Binder edits against a DUF1801 domain-containing protein

The target is a DUF1801 domain-containing protein from Microbacteriaceae.

Target sequence: MAKPVDVSGTLDELDHPLRADIDEVRALVMGINPDISEQWKWNAPTFSYGGDYLFTFHLRPTDYLHLVVHHPDAPSVASELLEGDYKDGRRMIFLRGHDDVQARRDELERVIRELVRRTRER

Starting minibinder sequence: MTEEEKKRLEEAENMKMAAEFLPDDEALIAYKKLIEEYKKGGISLEEAIERMKKVSSEEDFEIFMEFAFPGLRR

Folding the sequences together gives this model.
Amino acid sequence: MAKPVDVSGTLDELDHPLRADIDEVRALVMGINPDISEQWKWNAPTFSYGGDYLFTFHLRPTDYLHLVVHHPDAPSVASELLEGDYKDGRRMIFLRGHDDVQARRDELERVIRELVRRTRER
Amino acid sequence: MTEEEKKRLEEAENMKMAAEFLPDDEALIAYKKLIEEYKKGGISLEEAIERMKKVSSEEDFEIFMEFAFPGLRR
Repeated sequence: MAKPVDVSGTLDELDHPLRADIDEVRALVMGINPDISEQWKWNAPTFSYGGDYLFTFHLRPTDYLHLVVHHPDAPSVASELLEGDYKDGRRMIFLRGHDDVQARRDELERVIRELVRRTRER
Repeated sequence: MTEEEKKRLEEAENMKMAAEFLPDDEALIAYKKLIEEYKKGGISLEEAIERMKKVSSEEDFEIFMEFAFPGLRR
């Protein structure tokens, strides 16, 4: 059985070009609710609340951030950030540069708070 | 388009997204090729999955399967 992976340490080794923006999103998300957890899963930072996944970073792209939102209620959350019409219910968020992260910061927070609320009120 | 073709196309799209989580570029290329063969009806789903299992590590295959099949409906 493998030990839990240190997400920050693993990102240090990966040396991703958008590390500052990754960290900003990580900090935003972890600041929403003390019961949100972060783990290294699917080769990226993965966030969970209350037995539901929230999203996983997709780190293969190096010039934008891609978040795979796989929370069961993602299709029900109305937001311009949530792209795609995947039949399995997953949605995508793309953040295209530091300025885009800043501009969409409040809406990203709102989306994650809504997913947390939907899990909590289940 | 038949119901079988619709299902095959939908599954192929799910698998293509799941393959993007693979860290190994050679495995990703091989998976995309197999997914395209499945999409075209040239091999069965069972055969595509069997061949994917053989061209990547067990860990990478498990990551792919979790994203491609039921792990994303939680």

All structures and binding changes here are computed predictions, with nothing measured in the lab.

1. Q: Is predicted binding lower or higher after P23L, in a binder loop? A: Lower. Neither design settles into a reliable position on the target, so contacts cannot explain the drop. Removing proline may loosen the loop. The starting design remains the incumbent, the best so far.

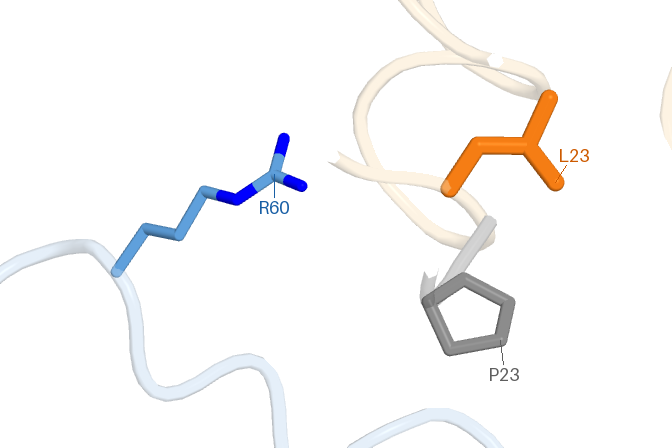
P23L near target R60, with the old binder overlaid on the new pose, the old side chain gray, the new one orange and target residues blue. Throughout, dashed lines are the polar contacts of just the one model drawn; the text goes by what most predictions agree on, which may be fewer bonds.

2. Q: Does F21S, in binder helix 1, make the binder stickier in the model? A: No, less sticky. Again neither design docks convincingly. Trading an aromatic ring for a small polar group may remove useful hydrophobic surface. The incumbent stays.

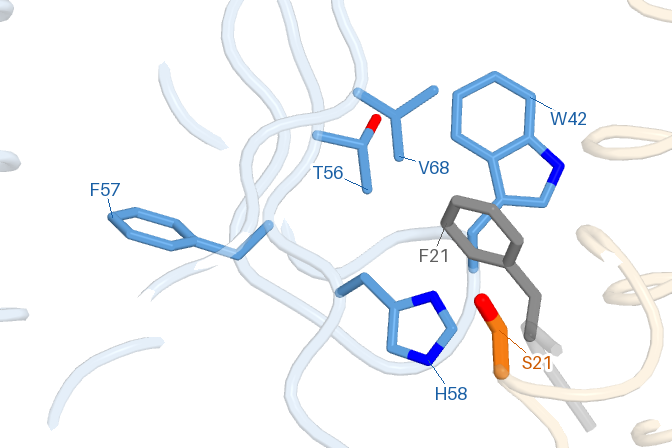
F21S with target W42, T56, F57, H58 and V68.

3. Q: True or false: M17L in helix 1, with P70F and G71Y in helix 4, is predicted to favor binding. A: True, by a large margin. A well-defined complex now appears. Binder L17 packs against target V68 and R90, and binder F70 against target Y53. Binder Y71 hydrogen-bonds to target H70 and lies against H70, D88 and R90. The new rings plausibly supply surface that proline and glycine lack, but no single edit can take the credit. All three enter the incumbent.

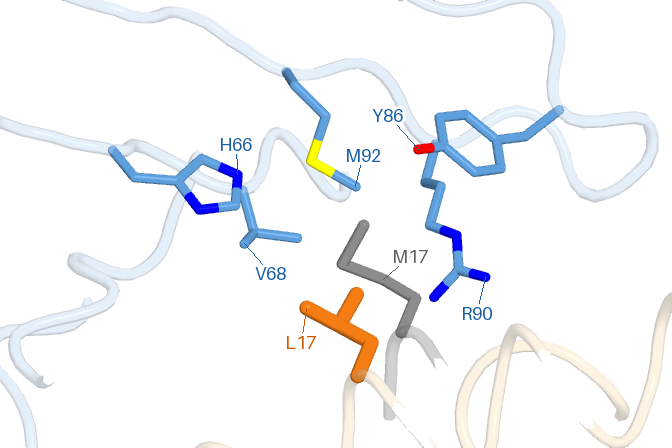
M17L with target V68, Y86, R90 and M92.

4. Q: Should a variant with E10N and L17N in helix 1 and D25N in helix 2 be expected to bind worse than the incumbent? A: Yes, far worse. In the incumbent, binder E10 grazes target K87, L17 rests on target V68 and R90, and D25 forms a salt bridge with target R60. The variant has no dependable binding position. Neutral, polar asparagine replaces both charge and hydrophobic packing, and either loss could matter. The edits are dropped.

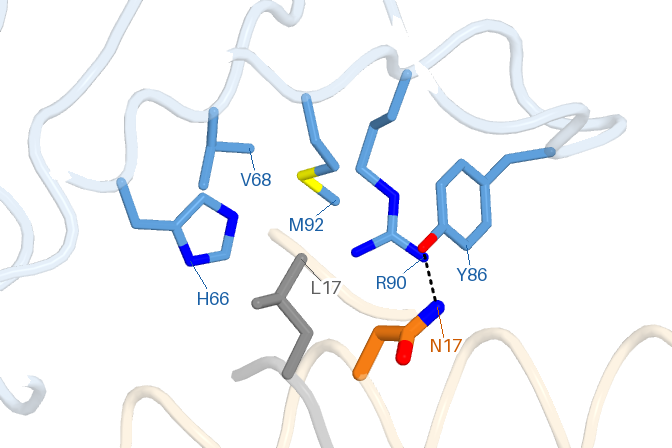
L17N with target V68, Y86, R90 and M92.

5. Q: Is predicted binding gained or reduced with N14Q, L17Y and E20Y, all in helix 1? A: Greatly reduced. Beforehand, binder N14 hydrogen-bonds to target R90, and L17 packs beside it. Binder E20 leans on target H58 and holds R60 through a salt bridge and a backbone hydrogen bond. Afterward, the docking is uncertain. The tyrosines may crowd the interface, and one removes a useful charge, but their effects cannot be separated. The incumbent holds.

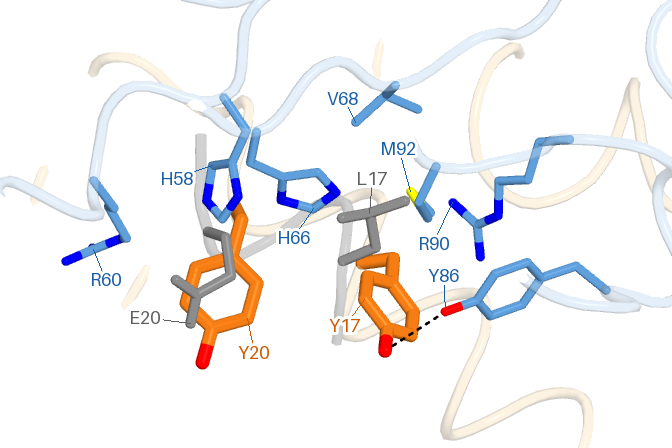
L17Y and E20Y with target H58, R60, V68 and R90.

6. Q: Is modelled binding lower or higher after E66M, in helix 4? A: Much lower. Binder E66 forms a salt bridge with target K41 and packs against W42, whereas the methionine variant finds no reliable placement. Methionine could still pack on a tryptophan but cannot pair with lysine, which suggests that the negative charge matters. E66 stays for now.

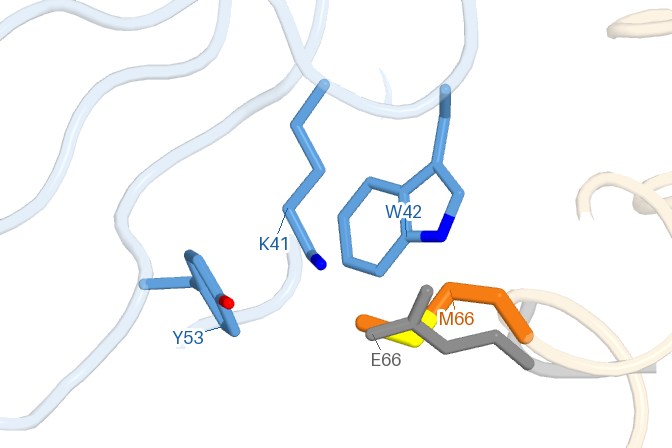
E66M overlaid on the earlier pose, with target K41, W42 and Y53.

7. Q: Is the binder predicted to be stickier with E20M in helix 1 and F67M and Y71G in helix 4? A: No, far less sticky. Binder E20 pairs with target R60, F67 packs against target W42, V68 and H70, and Y71 hydrogen-bonds to target H70. Without that acid and those two rings, no convincing complex forms. The blame could lie with any of the edits, and none is kept.

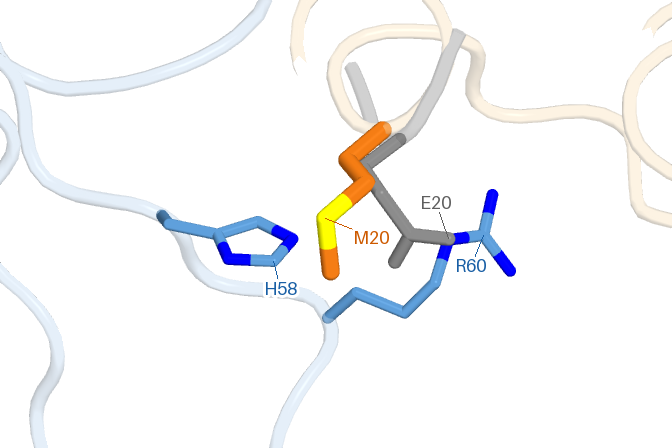
E20M overlaid on the earlier pose, with target H58 and R60.

8. Q: True or false: relative to the incumbent, E66D in helix 4 would favor binding in the model. A: True. Binder D66 keeps glutamate's salt bridge with target K41 and its packing on W42, and adds a hydrogen bond to W42. The shorter side chain appears to place the carboxylate where it can serve both partners. E66D joins the incumbent.

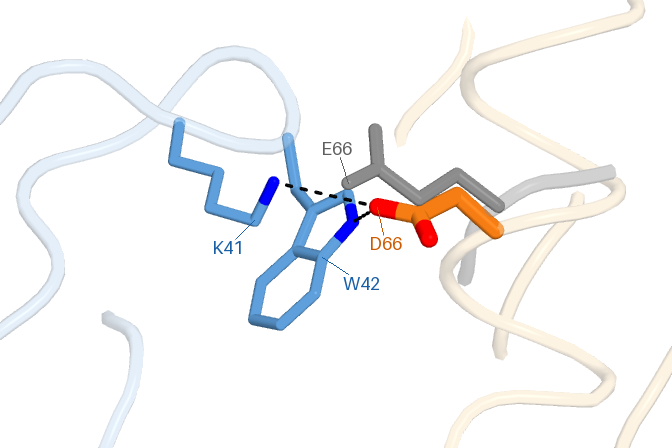
E66D with target K41 and W42.

9. Q: Is a variant with F21R in helix 1, F67I in helix 4 and R74L at the binder's tail expected to bind worse? A: Yes, much worse. In the incumbent, binder F21 packs on target W42 and H58 and makes a backbone hydrogen bond to N43. Binder F67 also meets W42, while R74 has no lasting contact. The variant cannot be placed reliably. Losing both rings around the tryptophan is a plausible cause, though no edit is isolated. All are discarded.

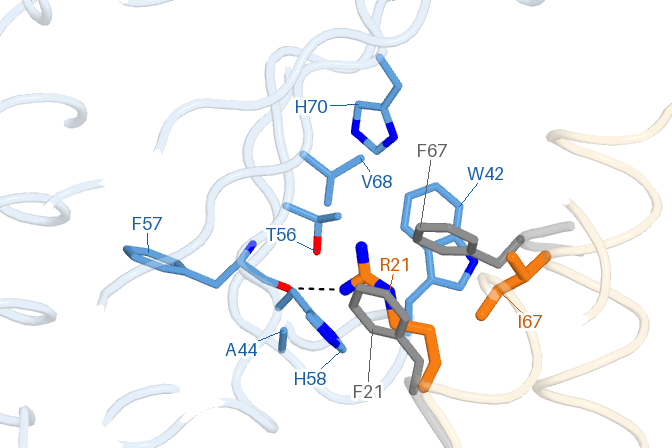
F21R and F67I with target W42, T56, H58, V68 and H70.

10. Q: Is computed binding gained or reduced with L17I in helix 1 and F67Y in helix 4? A: Reduced. Binder residue 17 shifts from target V68 to Y86, R90 and M92. Binder Y67 retains target W42 and H70 and hydrogen-bonds to R90, but it too leaves V68. Binder E20 gains a backbone hydrogen bond to target H58. The new contacts apparently fail to make up for poorer packing around V68. The incumbent is unchanged.

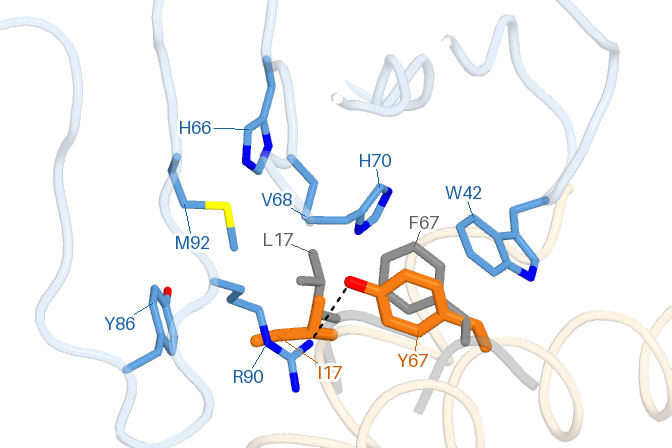
L17I and F67Y with target W42, V68, H70, Y86, R90 and M92.

11. Q: Is predicted binding lower or higher after L28R, in helix 2? A: Lower. Binder L28 packs on target R60. Arginine still does so, but brings a positive charge close to another. Mild repulsion may explain the loss, even though binder L17 picks up contacts with target Y86 and M92. Leucine is retained.

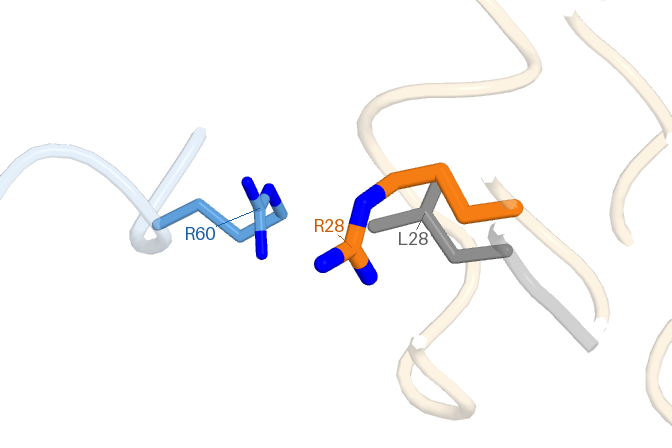
L28R with target R60.

12. Q: Do N14I in helix 1 and I63V in helix 4 make the modelled binder stickier? A: Yes, stickier. In this comparison, binder N14 only brushes target Y86 and D88, and I14 only brushes D88 and R90. Binder V63 packs on target W42, as isoleucine does. These similar contacts do not explain the gain or show which edit supplies it. Both are carried into the incumbent.

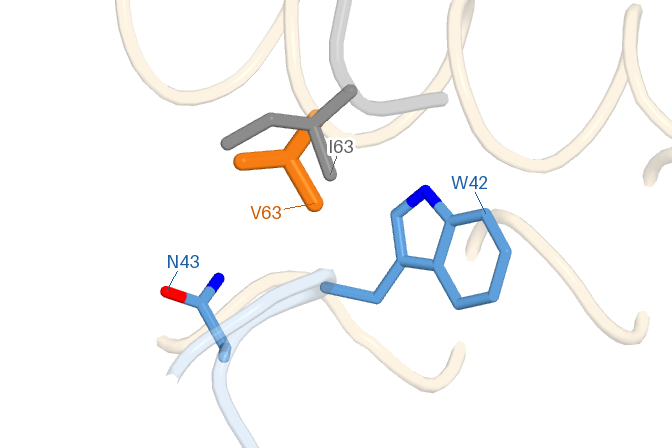
I63V with target W42 and N43.

13. Q: True or false: made on this updated incumbent, L28R is predicted to favor binding. A: False; binding is essentially unaffected. Binder R28 again packs on target R60, with like charges close together. Binder E20 gains a hydrogen bond to target H58, while L17 loses its packing on R90. Any repulsion therefore seems modest enough to be offset, depending on the rest of the binder. The incumbent keeps L28.

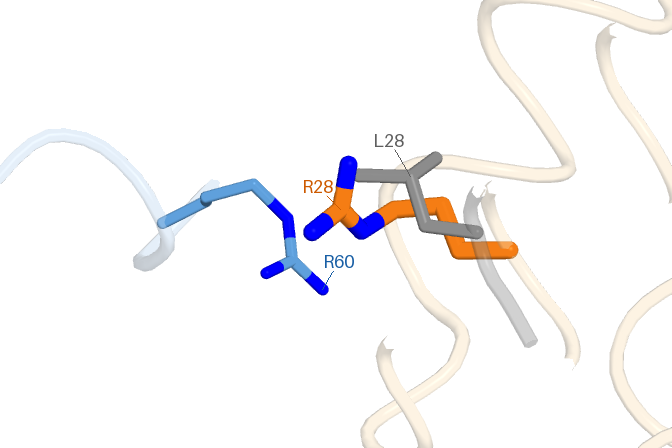
L28R beside target R60.

14. Q: Should E59W and D66V, both in helix 4, be expected to bind worse than the incumbent? A: Yes, far worse. Binder E59 has no persistent target contact, but D66 pairs with target K41 and both hydrogen-bonds to and packs on W42. The variant loses its defined position. Valine can make neither polar bond, which fits the E66M result, although the tryptophan may contribute. Neither edit is kept.

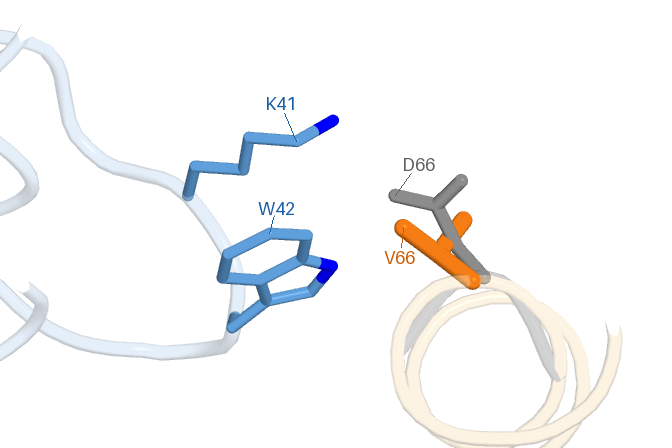
D66V overlaid on the earlier pose, with target K41 and W42.

15. Q: Is predicted binding gained or reduced with L9K, in helix 1? A: Sharply reduced. Neither leucine nor lysine here makes consistent contact with the target, so the interface offers no direct explanation. Leucine may support the binder's own fold in a way that charged lysine cannot. The incumbent stands.

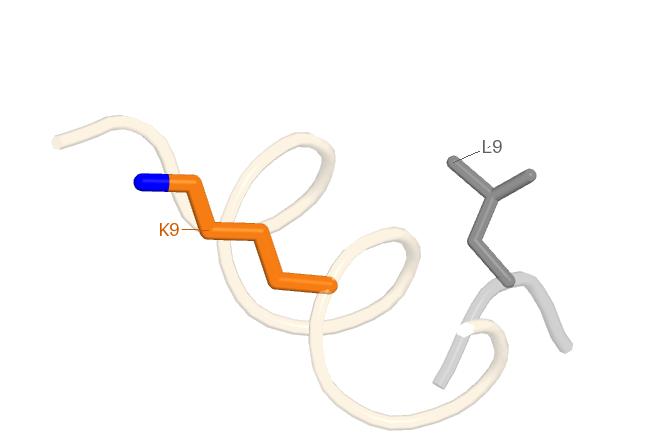
L9K with the old binder overlaid on the new pose and no target residue close enough to draw.

16. Q: Is modelled binding lower or higher after V63A, in helix 4? A: Neither; about the same. Binder V63 packs on target W42, whereas alanine only skims W42 and N43. Binder F21 also loses its W42 packing, while E20 gains a hydrogen bond to target H58. These changes may balance, and bulk at position 63 seems dispensable. V63 is retained.

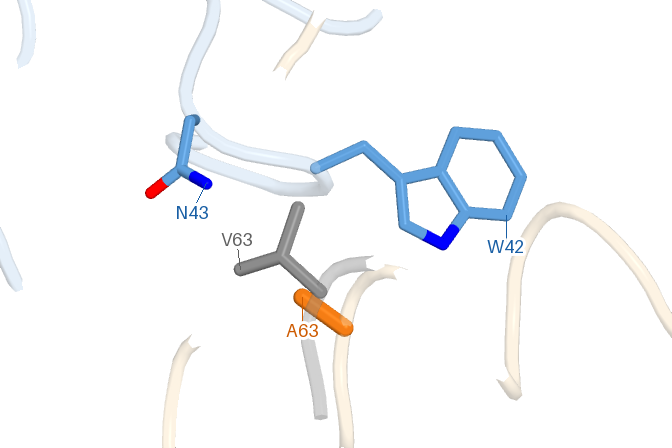
V63A with target W42 and N43.

The overall best is the trial 12 design, carrying N14I, M17L, I63V, E66D, P70F and G71Y. It has a confidently modelled interface and is predicted to bind far better than the start.

Final sequence: MTEEEKKRLEEAEIMKLAAEFLPDDEALIAYKKLIEEYKKGGISLEEAIERMKKVSSEEDFEVFMDFAFFYLRR

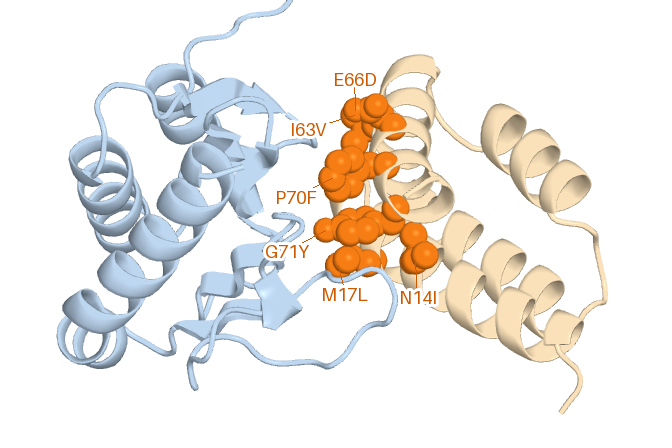
The final complex, with the target pale blue, the binder pale orange and side chains that differ from the start as orange spheres.

For this target, the predictions favor a hydrophobic, largely aromatic center. Binder F21 and F67 pack on target W42, with F21 also reaching T56 and H58, and F67 reaching H70. Binder F70 covers target Y53 and H70, while Y71 hydrogen-bonds to target H70 and packs on D88 and R90. Leucine suits binder position 17, beside target R90, and valine or alanine serves at 63. Much of this evidence comes from combined edits, so individual contributions remain uncertain.

Around that center, the predictions favor acids facing the target's positive charges. The clearest case is binder position 66, where aspartate engages target K41 and W42 and outperforms glutamate. Binder E20 and D25 pair with target R60, and binder E10 with target K87.

The modelled results argue against removing those acids or rings, and against pairing I17 with Y67. Arginine at binder position 28 is neutral at best. Binder L9 is also worth preserving, even though it makes no steady contact with the target.